The surface covered by this nanobody lay on a superinfection exclusion protein from Pseudomonadota. It combined a hydrophobic patch on the β-strands, a loop presenting valine, proline, methionine and lysine, and a cluster of aspartates. All structures and effects described here came from structure prediction rather than measurement, and real binding may differ.

Target sequence: MSALQVWWIPQVPMKAFTVPVASIEEAKKILTVLAAYDLFQYENNVKPDYCNAGGLSEYVDDAGEGEPGWVDWYDEEGRDIDDLMREEA

Starting nanobody: EVQLVESGGGLVQPGGSLTLSCAASGFTSRYKSMAWYRQAPGKKRELVAGIFSRGSPVYMDSVKGRFTISRDNAKNSVYLQMNSLRAEDTAVYYCATARRPTVDLSEEELDLWGQGTLVTVSS

A model of the two together, with the target as the first chain:
């Protein structure tokens, strides 16, 4: 079973914050919380306006040129995590 | 050989437009996050716009609404459409990516850079 990891950049282009997750459902929850927390911080003057980004990655044996690494996760129908979250909203 | 080649720079008047191209060779750019950076004389190199491997674009505030990044997988290329150009946009523009998979668009994580194309916005 491939490892899964949420990634989150609170303000592009800083390095991504990563969170290992055990399932797609856990990934959705974590992504939702991270987005909501960014907004909460902005609305409460904890931080200025921001440009965030996030997604879900899986660890594969060959992420290019035979090197293992993290690549975008897609389901068996080719949908990414954004697609799944948009359809459930 | 793995490389990125920028083109499309030139001299343009304020308010004008240019399209920059970044052609990838030796690898498939479709699955990579790609960035446009620029460096003006005497200034630090800065991110302008990026496109994540999934195709989502991001823009820095200074160019939002004026610049558009796009990807053409058939040509293995990334583009930066620059409209409403200002003198402050004068810089050498670089495209960049990482050799290994990464979502980061930070300068430290991008280790494959083109040689740059000069954009001059002047009367």
């Amino acid at each position: 079973m491939s490892a899964l990891q949420v990634w989150w950049i609170p303000q592009v282009p800083m390095k991504a914050f990563t969170v290992p997750v055990a399932s797609i459902e856990e990934a959705k929850k974590i992504l939702t919380v991270l987005a909501a927390y960014d907004l909460f911080q902005y609305e409460n003057n904890v931080k200025p306006d921001y440009c965030n980004a996030g997604g879900l990655s899986e660890y594969v044996d060959d992420a290019g040129e035979g090197e293992p690494g993290w690549v975008d996760w897609y389901d068996e129908e080719g949908r990414d995590i954004d697609d799944l979250m948009r359809e459930e909203a | 050989e793995v490389q990125l080649v920028e083109s499309g720079g030139g001299l343009v008047q304020p308010g004008g437009s240019l399209t920059l191209s970044c052609a990838a060779s030796g690898f498939t750019s479709r699955y990579k996050s790609m960035a446009w950076y620029r460096q003006a004389p005497g200034k630090k190199r800065e991110l302008v716009a990026g496109i994540f491997s999934r195709g989502s674009p991001v823009y820095m505030d200074s160019v939002k609404g004026r610049f558009t990044i796009s990807r053409d997988n058939a040509k293995n290329s990334v583009y930066l459409q620059m409209n409403s150009l200002r003198a402050e946009d004068t810089a050498v523009y670089y495209c960049a990516t990482a050799r290994r998979p990464t979502v980061d668009l930070s300068e430290e994580e991008l280790d494959l850079w083109g040689q740059g194309t000069l954009v001059t916005v002047s009367s």

Residues were numbered sequentially along each chain, not by an antibody scheme. Initially, the binder's CDR2 placed Phe52 against the target's Trp7, Ile9 and Ala53, and Ser53 and Arg54 among the aspartates, while CDR3 ran beside the target loop from Pro13 to Ala16. Each candidate was made from, and compared with, the best design so far, called the parent.

## Candidate 1: D104S/S106Y

D104S/S106Y outperformed the starting design in silico and became the parent. In CDR3, Tyr106 kept serine's backbone hydrogen bond to the target's Pro13 and added packing against Pro13, Met14 and Lys15. Ser104 gave up aspartate's contacts with target residues Lys15 and Ala16, and the binder's Glu109 lost its salt bridge to Lys15. The ring's broad contact plausibly outweighed these losses, although neither substitution was tested alone.

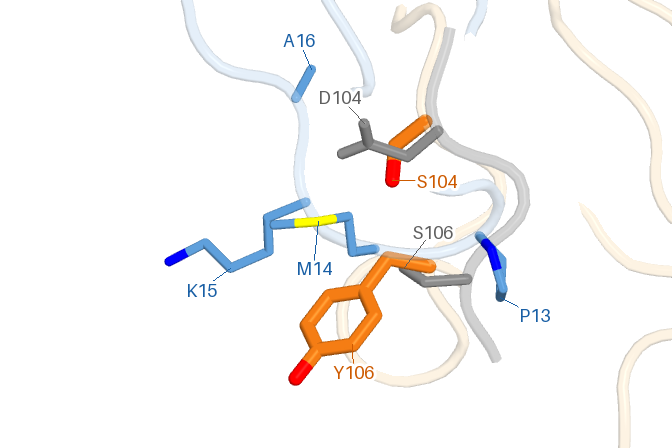
D104S/S106Y beside Pro13, Met14, Lys15 and Ala16, with old side chains gray, new ones orange and target residues blue. In every panel, a dashed line is a polar contact in that particular model; only those that persist from model to model count as bonds in the text.

## Candidate 2: R54Y

R54Y was predicted to destabilize the complex severely, leaving no reliable binding mode. The parent's Arg54 formed salt bridges with the target's Asp80 and Asp82 and a hydrogen bond to the Gly54 backbone. A rigid, neutral ring probably could not replace a flexible cation at this acidic site.

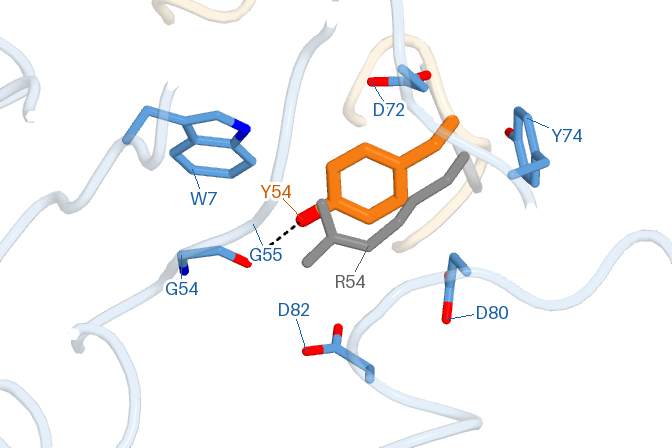
R54Y near target residues Gly54, Asp72, Asp80 and Asp82.

## Candidate 3: V103I

The predicted effect of V103I was neutral, and the parent was retained. Valine and isoleucine at this CDR3 position both rested against the target's Trp7, so the extra carbon apparently added little useful burial.

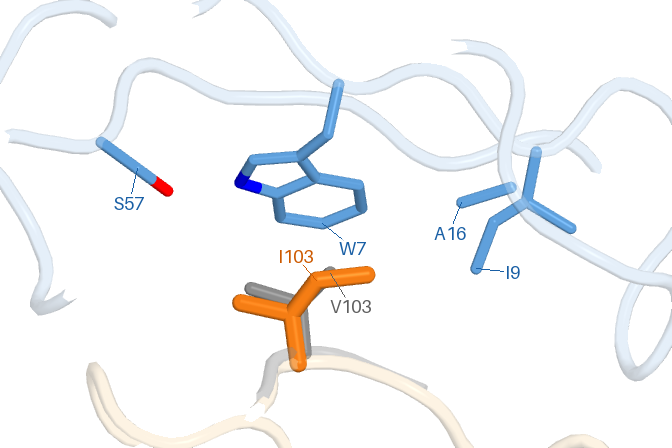
V103I with the target's Trp7, Ile9, Ala16 and Ser57.

## Candidate 4: V58N/Y106E

V58N/Y106E greatly underperformed in silico and could not be placed with confidence. In the parent, Val58 of CDR2 touched the target's Val12, and Tyr106 covered the next residues of that loop. Both substitutions put polar groups where nonpolar packing had been, so either could have been responsible.

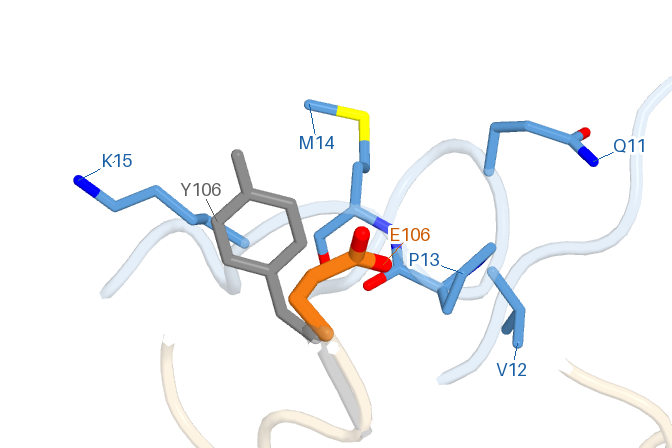
Y106E laid onto the parent's pose, beside target residues Gln11 to Lys15.

## Candidate 5: R54L/V58W

For R54L/V58W, the predicted effect was strongly negative, and no dependable complex emerged. Leucine could not reproduce arginine's salt bridges to the target's Asp80 and Asp82, while tryptophan may have been too bulky for valine's place against the target's Val12.

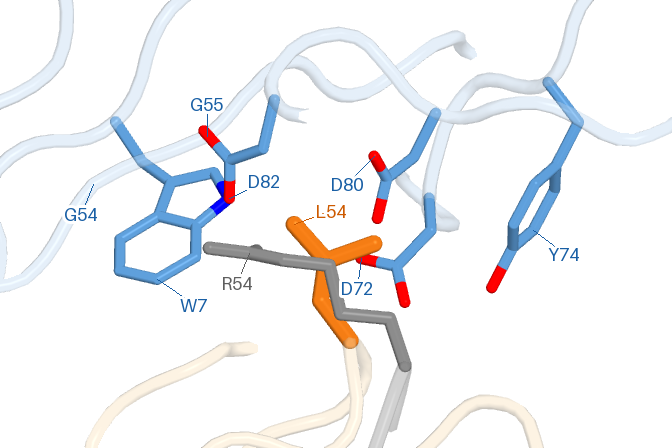
R54L near the target's Gly54, Asp80 and Asp82.

## Candidate 6: S53R/Y106D

S53R/Y106D was predicted to destabilize the complex greatly, and the binder's position became uncertain. Its small Ser53 had hydrogen-bonded to the target's Asp72, where arginine may have lacked room despite its complementary charge. Aspartate also removed the ring covering the target's Pro13 to Lys15, so the cause remained ambiguous.

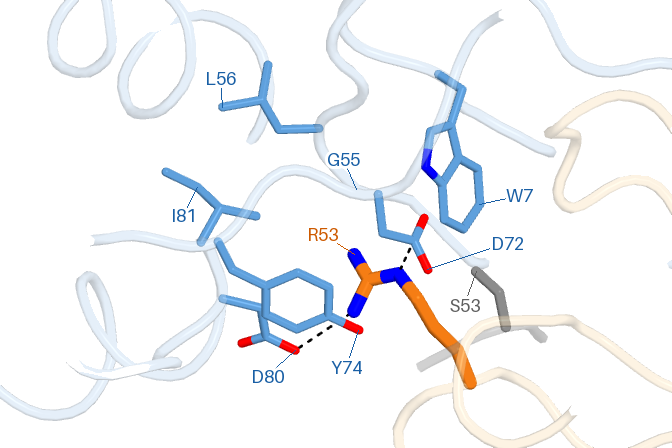
S53R with target residues Trp7, Asp72, Tyr74 and Asp80.

## Candidate 7: V58M/E109D

V58M/E109D underperformed by a wide margin in silico, yielding no trustworthy pose. The parent's Val58 and Glu109 lay against the target's Val12 and Lys15, respectively. Hydrophobicity and charge were conserved, which suggested that length or shape mattered, but the contacts did not explain so large an effect.

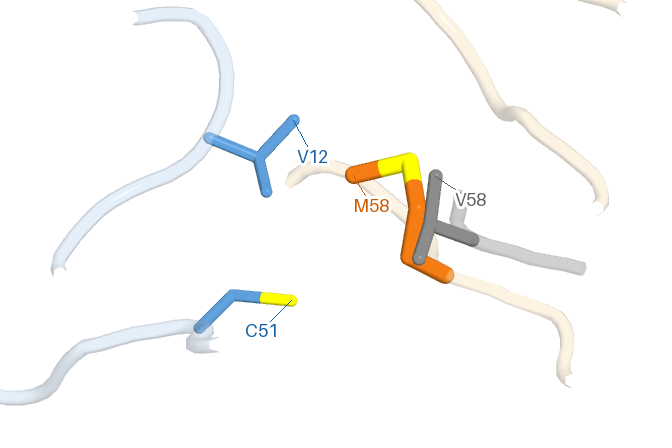
V58M beside the target's Val12 and Cys51.

## Candidate 8: R54L/V103E

R54L/V103E had a strongly negative predicted effect, with no settled binding mode. Leucine removed the cation facing the target's aspartates, and glutamate put a charge where valine had met the target's Trp7. Either might have sufficed, and both made the binder more negative opposite an acidic surface.

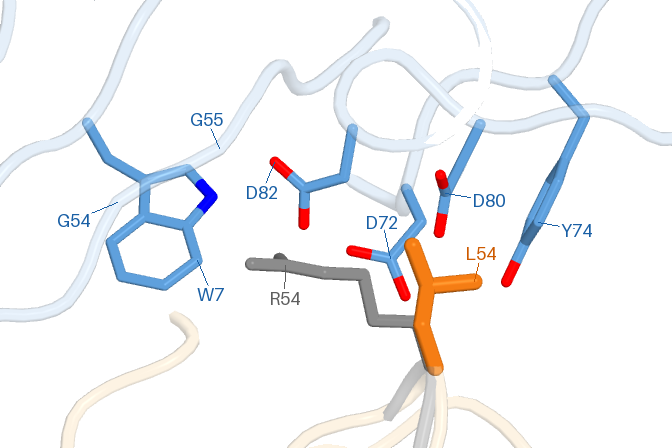
R54L laid onto the parent's pose, near target residues Trp7, Asp80 and Asp82.

## Candidate 9: Y31F

Y31F performed about as well as the parent in silico and was not carried forward. Tyr31 in CDR1 had touched the target's Ala63 and Val71, whereas phenylalanine made no consistent contact. Those interactions therefore seemed dispensable.

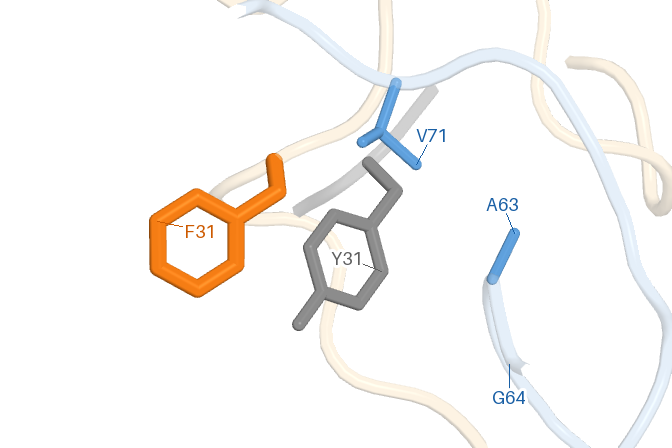
Y31F with the target's Ala63, Gly64 and Val71.

## Candidate 10: T28K/R54I

T28K/R54I was predicted to destabilize the complex heavily, and its geometry was left unresolved. In the parent, Thr28 of CDR1 hydrogen-bonded through its backbone to the target's Glu65. Losing the Arg54 salt bridges was a plausible cause, given candidate 2, but a contribution from the new lysine could not be excluded.

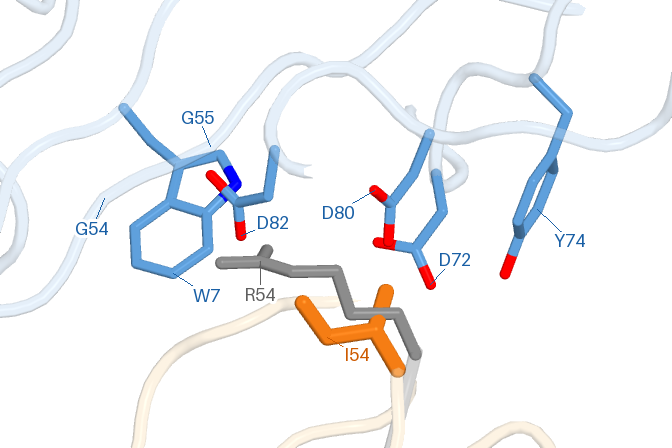
R54I beside target residues Gly54, Asp80 and Asp82.

## Candidate 11: S53G

S53G underperformed in silico. Serine's hydrogen bond to the target's Asp72 gave way to only a glancing contact. The missing hydroxyl was the simplest explanation, although glycine may also have loosened CDR2.

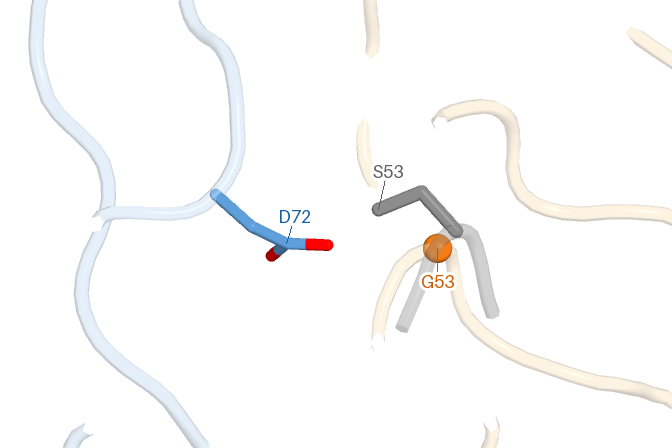
S53G opposite the target's Asp72.

## Candidate 12: Y106K

The predicted effect of Y106K was strongly negative, and the binder could not be positioned reliably. Lysine lacked the flat face that tyrosine laid on the target's Pro13, Met14 and Lys15. Because serine had been tolerated here in the starting design, repulsion from Lys15 may have compounded the lost packing.

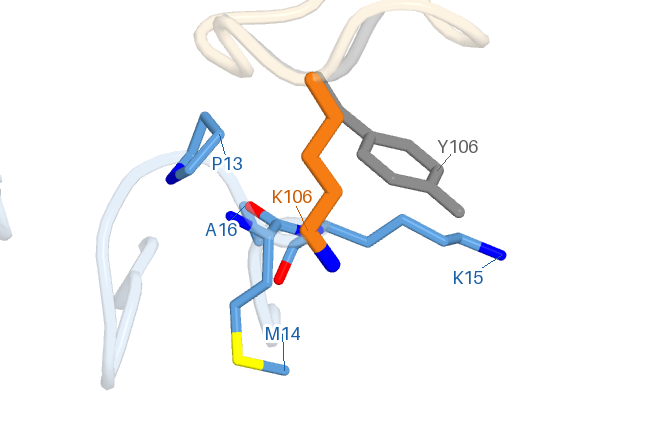
Y106K laid onto the parent's pose, beside target residues Pro13 to Ala16.

## Candidate 13: F52Y

F52Y underperformed badly in silico, giving no convincing complex. The parent's Phe52 sat against the target's Trp7, Ile9 and Ala53. An added hydroxyl needs space and a hydrogen-bonding partner, and this hydrophobic patch probably failed to accommodate it.

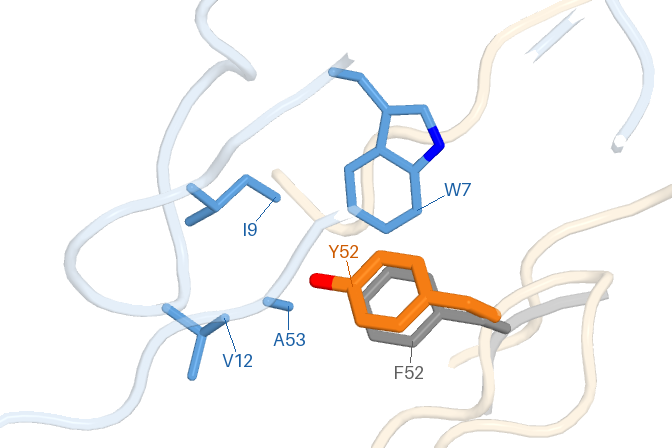
F52Y among the target's Trp7, Ile9, Val12 and Ala53.

## Candidate 14: P101Y

P101Y was predicted to stabilize the complex and was carried forward. Proline had touched the target's Ala63, yet tyrosine made no persistent contact. Instead, the binder's Thr102 gained a hydrogen bond to the backbone of the target's Trp70, and Arg54 exchanged its backbone hydrogen bond to the target's Asp72 for packing. Removing proline may have let CDR3 settle differently, making the benefit indirect.

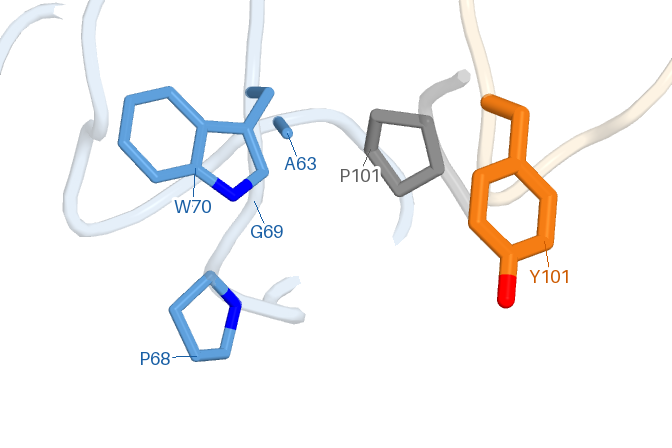
P101Y near target residues Ala63, Pro68, Gly69 and Trp70.

## Candidate 15: V103P

V103P had a positive predicted effect, and this candidate became the parent. Proline preserved valine's contact with the target's Trp7, while the binder's Tyr101 now lay against the target's Ser57, Trp70 and Val71. The binder lost the Thr102 hydrogen bond and Phe52's contact with Trp7. Proline restricts the backbone, and it may have held CDR3 in a shape that brought the tyrosine onto the target.

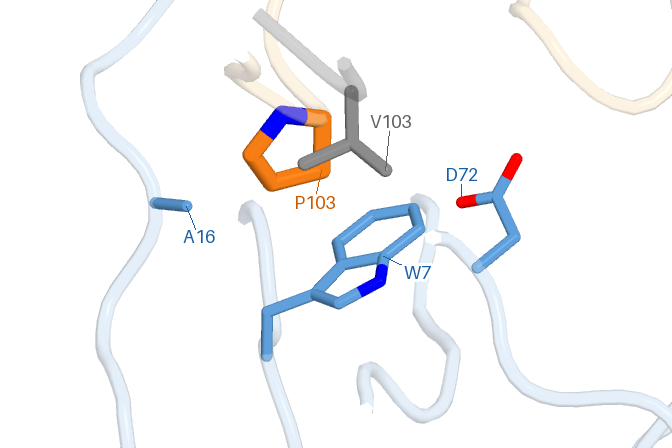
V103P with the target's Trp7, Ala16 and Asp72.

## Candidate 16: R54M

R54M underperformed the parent in silico. Methionine reached the target's Trp7, but arginine's links to target residues Gly54, Asp72, Tyr74, Asp80 and Asp82 disappeared. Elsewhere, the binder's Phe52 regained Trp7 and Ser104 left the target's Ile9. Hydrophobic packing apparently could not compensate for the lost charge pairing.

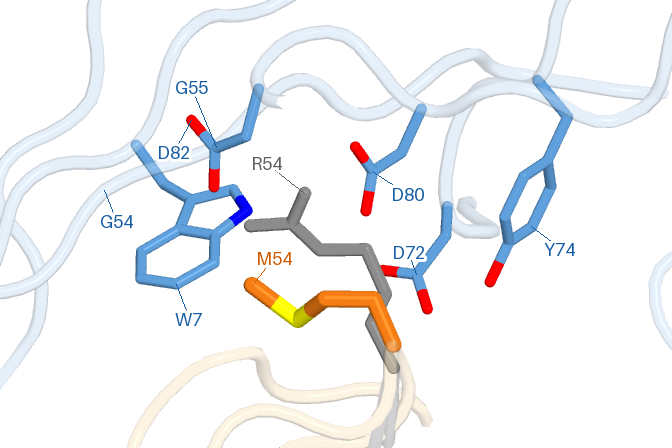
R54M near target residues Trp7, Asp80 and Asp82.

## Candidate 17: Y101F/Y106F

Y101F/Y106F was predicted to destabilize the complex. Both rings kept their packing, and Phe106 kept the backbone bond to the target's Pro13, but Phe101 could not make tyrosine's hydrogen bond to the target's Asp72. The binder's Arg54 gained a salt bridge to that aspartate, while Ser104 lost the target's Ile9. The hydroxyl at position 101 was a possible explanation, though the paired substitutions did not isolate it.

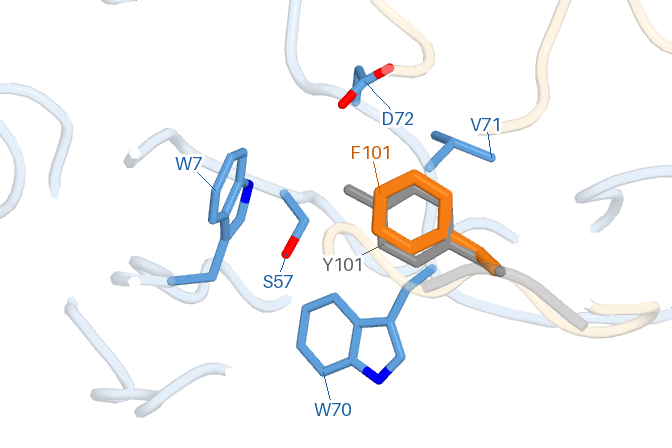
Y101F beside the target's Ser57, Trp70, Val71 and Asp72.

## Candidate 18: F52V/S104F

With F52V/S104F, the predicted effect was strongly negative, and the binder adopted a different pose. The parent's Phe52 had contacted the target's Ile9 and Ala53, and Ser104 had also touched Ile9. Both new residues instead met the target's Arg86, with Phe104 reaching Ala89 too. Shrinking one side chain while enlarging the other probably spoiled the original fit.

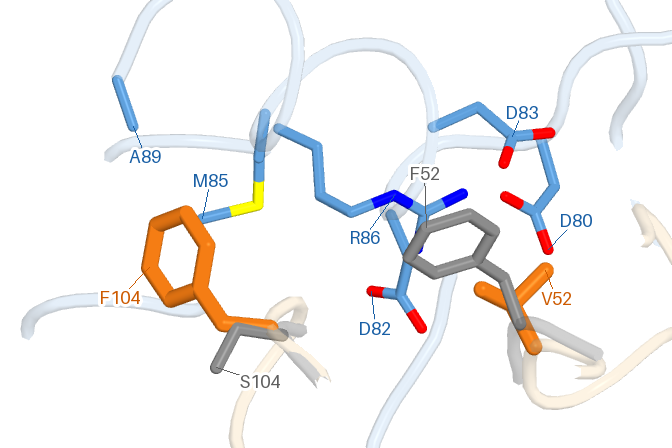
F52V/S104F, with the parent laid onto the new pose, near target residues Met85, Arg86 and Ala89.

## Candidate 19: Y101R/Y106E

Y101R/Y106E greatly underperformed in silico, with no credible placement on the target. Arginine near the target's Asp72 and glutamate near its Lys15 looked complementary in charge. However, they replaced rings packed around the target's Trp70 and Pro13, suggesting that charge could not stand in for aromatic shape at one or both sites.

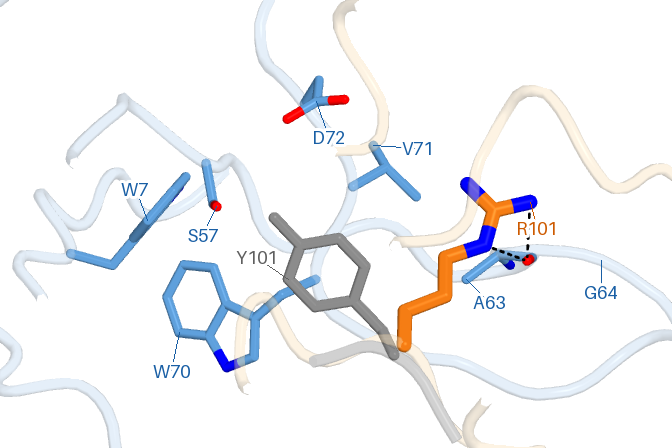
Y101R with target residues Ser57, Trp70, Val71 and Asp72.

## What the predictions favored

The best design was candidate 15, which carried P101Y/V103P/D104S/S106Y and far outperformed the starting nanobody in silico.

Final sequence: EVQLVESGGGLVQPGGSLTLSCAASGFTSRYKSMAWYRQAPGKKRELVAGIFSRGSPVYMDSVKGRFTISRDNAKNSVYLQMNSLRAEDTAVYYCATARRYTPSLYEEELDLWGQGTLVTVSS

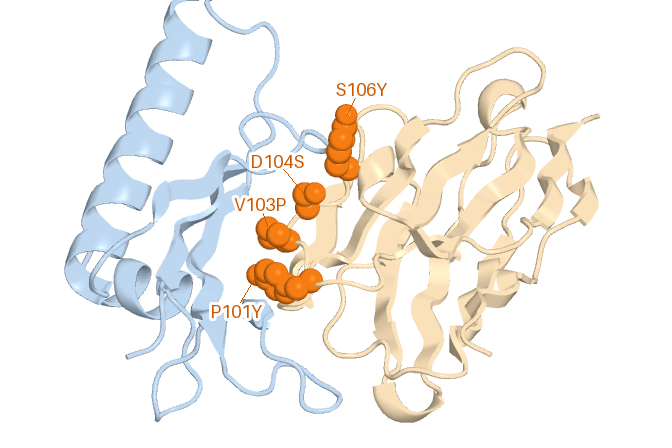
The whole final complex, with the target pale blue, the binder pale orange and side chains that differ from the start as orange spheres.

In CDR2, the predictions favored Phe52 on the target's hydrophobic Ile9 and Ala53, a small hydrogen-bonding Ser53 beside its Asp72, and a positive Arg54 against its Asp80 and Asp82. The binder's Val58 and the framework's Leu47 and Met60 supplied nonpolar cover for the target's Val12 and Pro13, although Val58 was changed only in pairs and the other two were never varied.

In CDR3, they favored Tyr106 along the target's Pro13 to Lys15, Pro103 on its Trp7, and Tyr101 packed by its Trp70 with a hydrogen bond to Asp72. A small serine was accommodated at position 104. The changes to avoid, by these predictions, were removing the charge at binder position 54 or the hydroxyl at 53, adding a hydroxyl at 52, and replacing the ring at 106 with a charged side chain.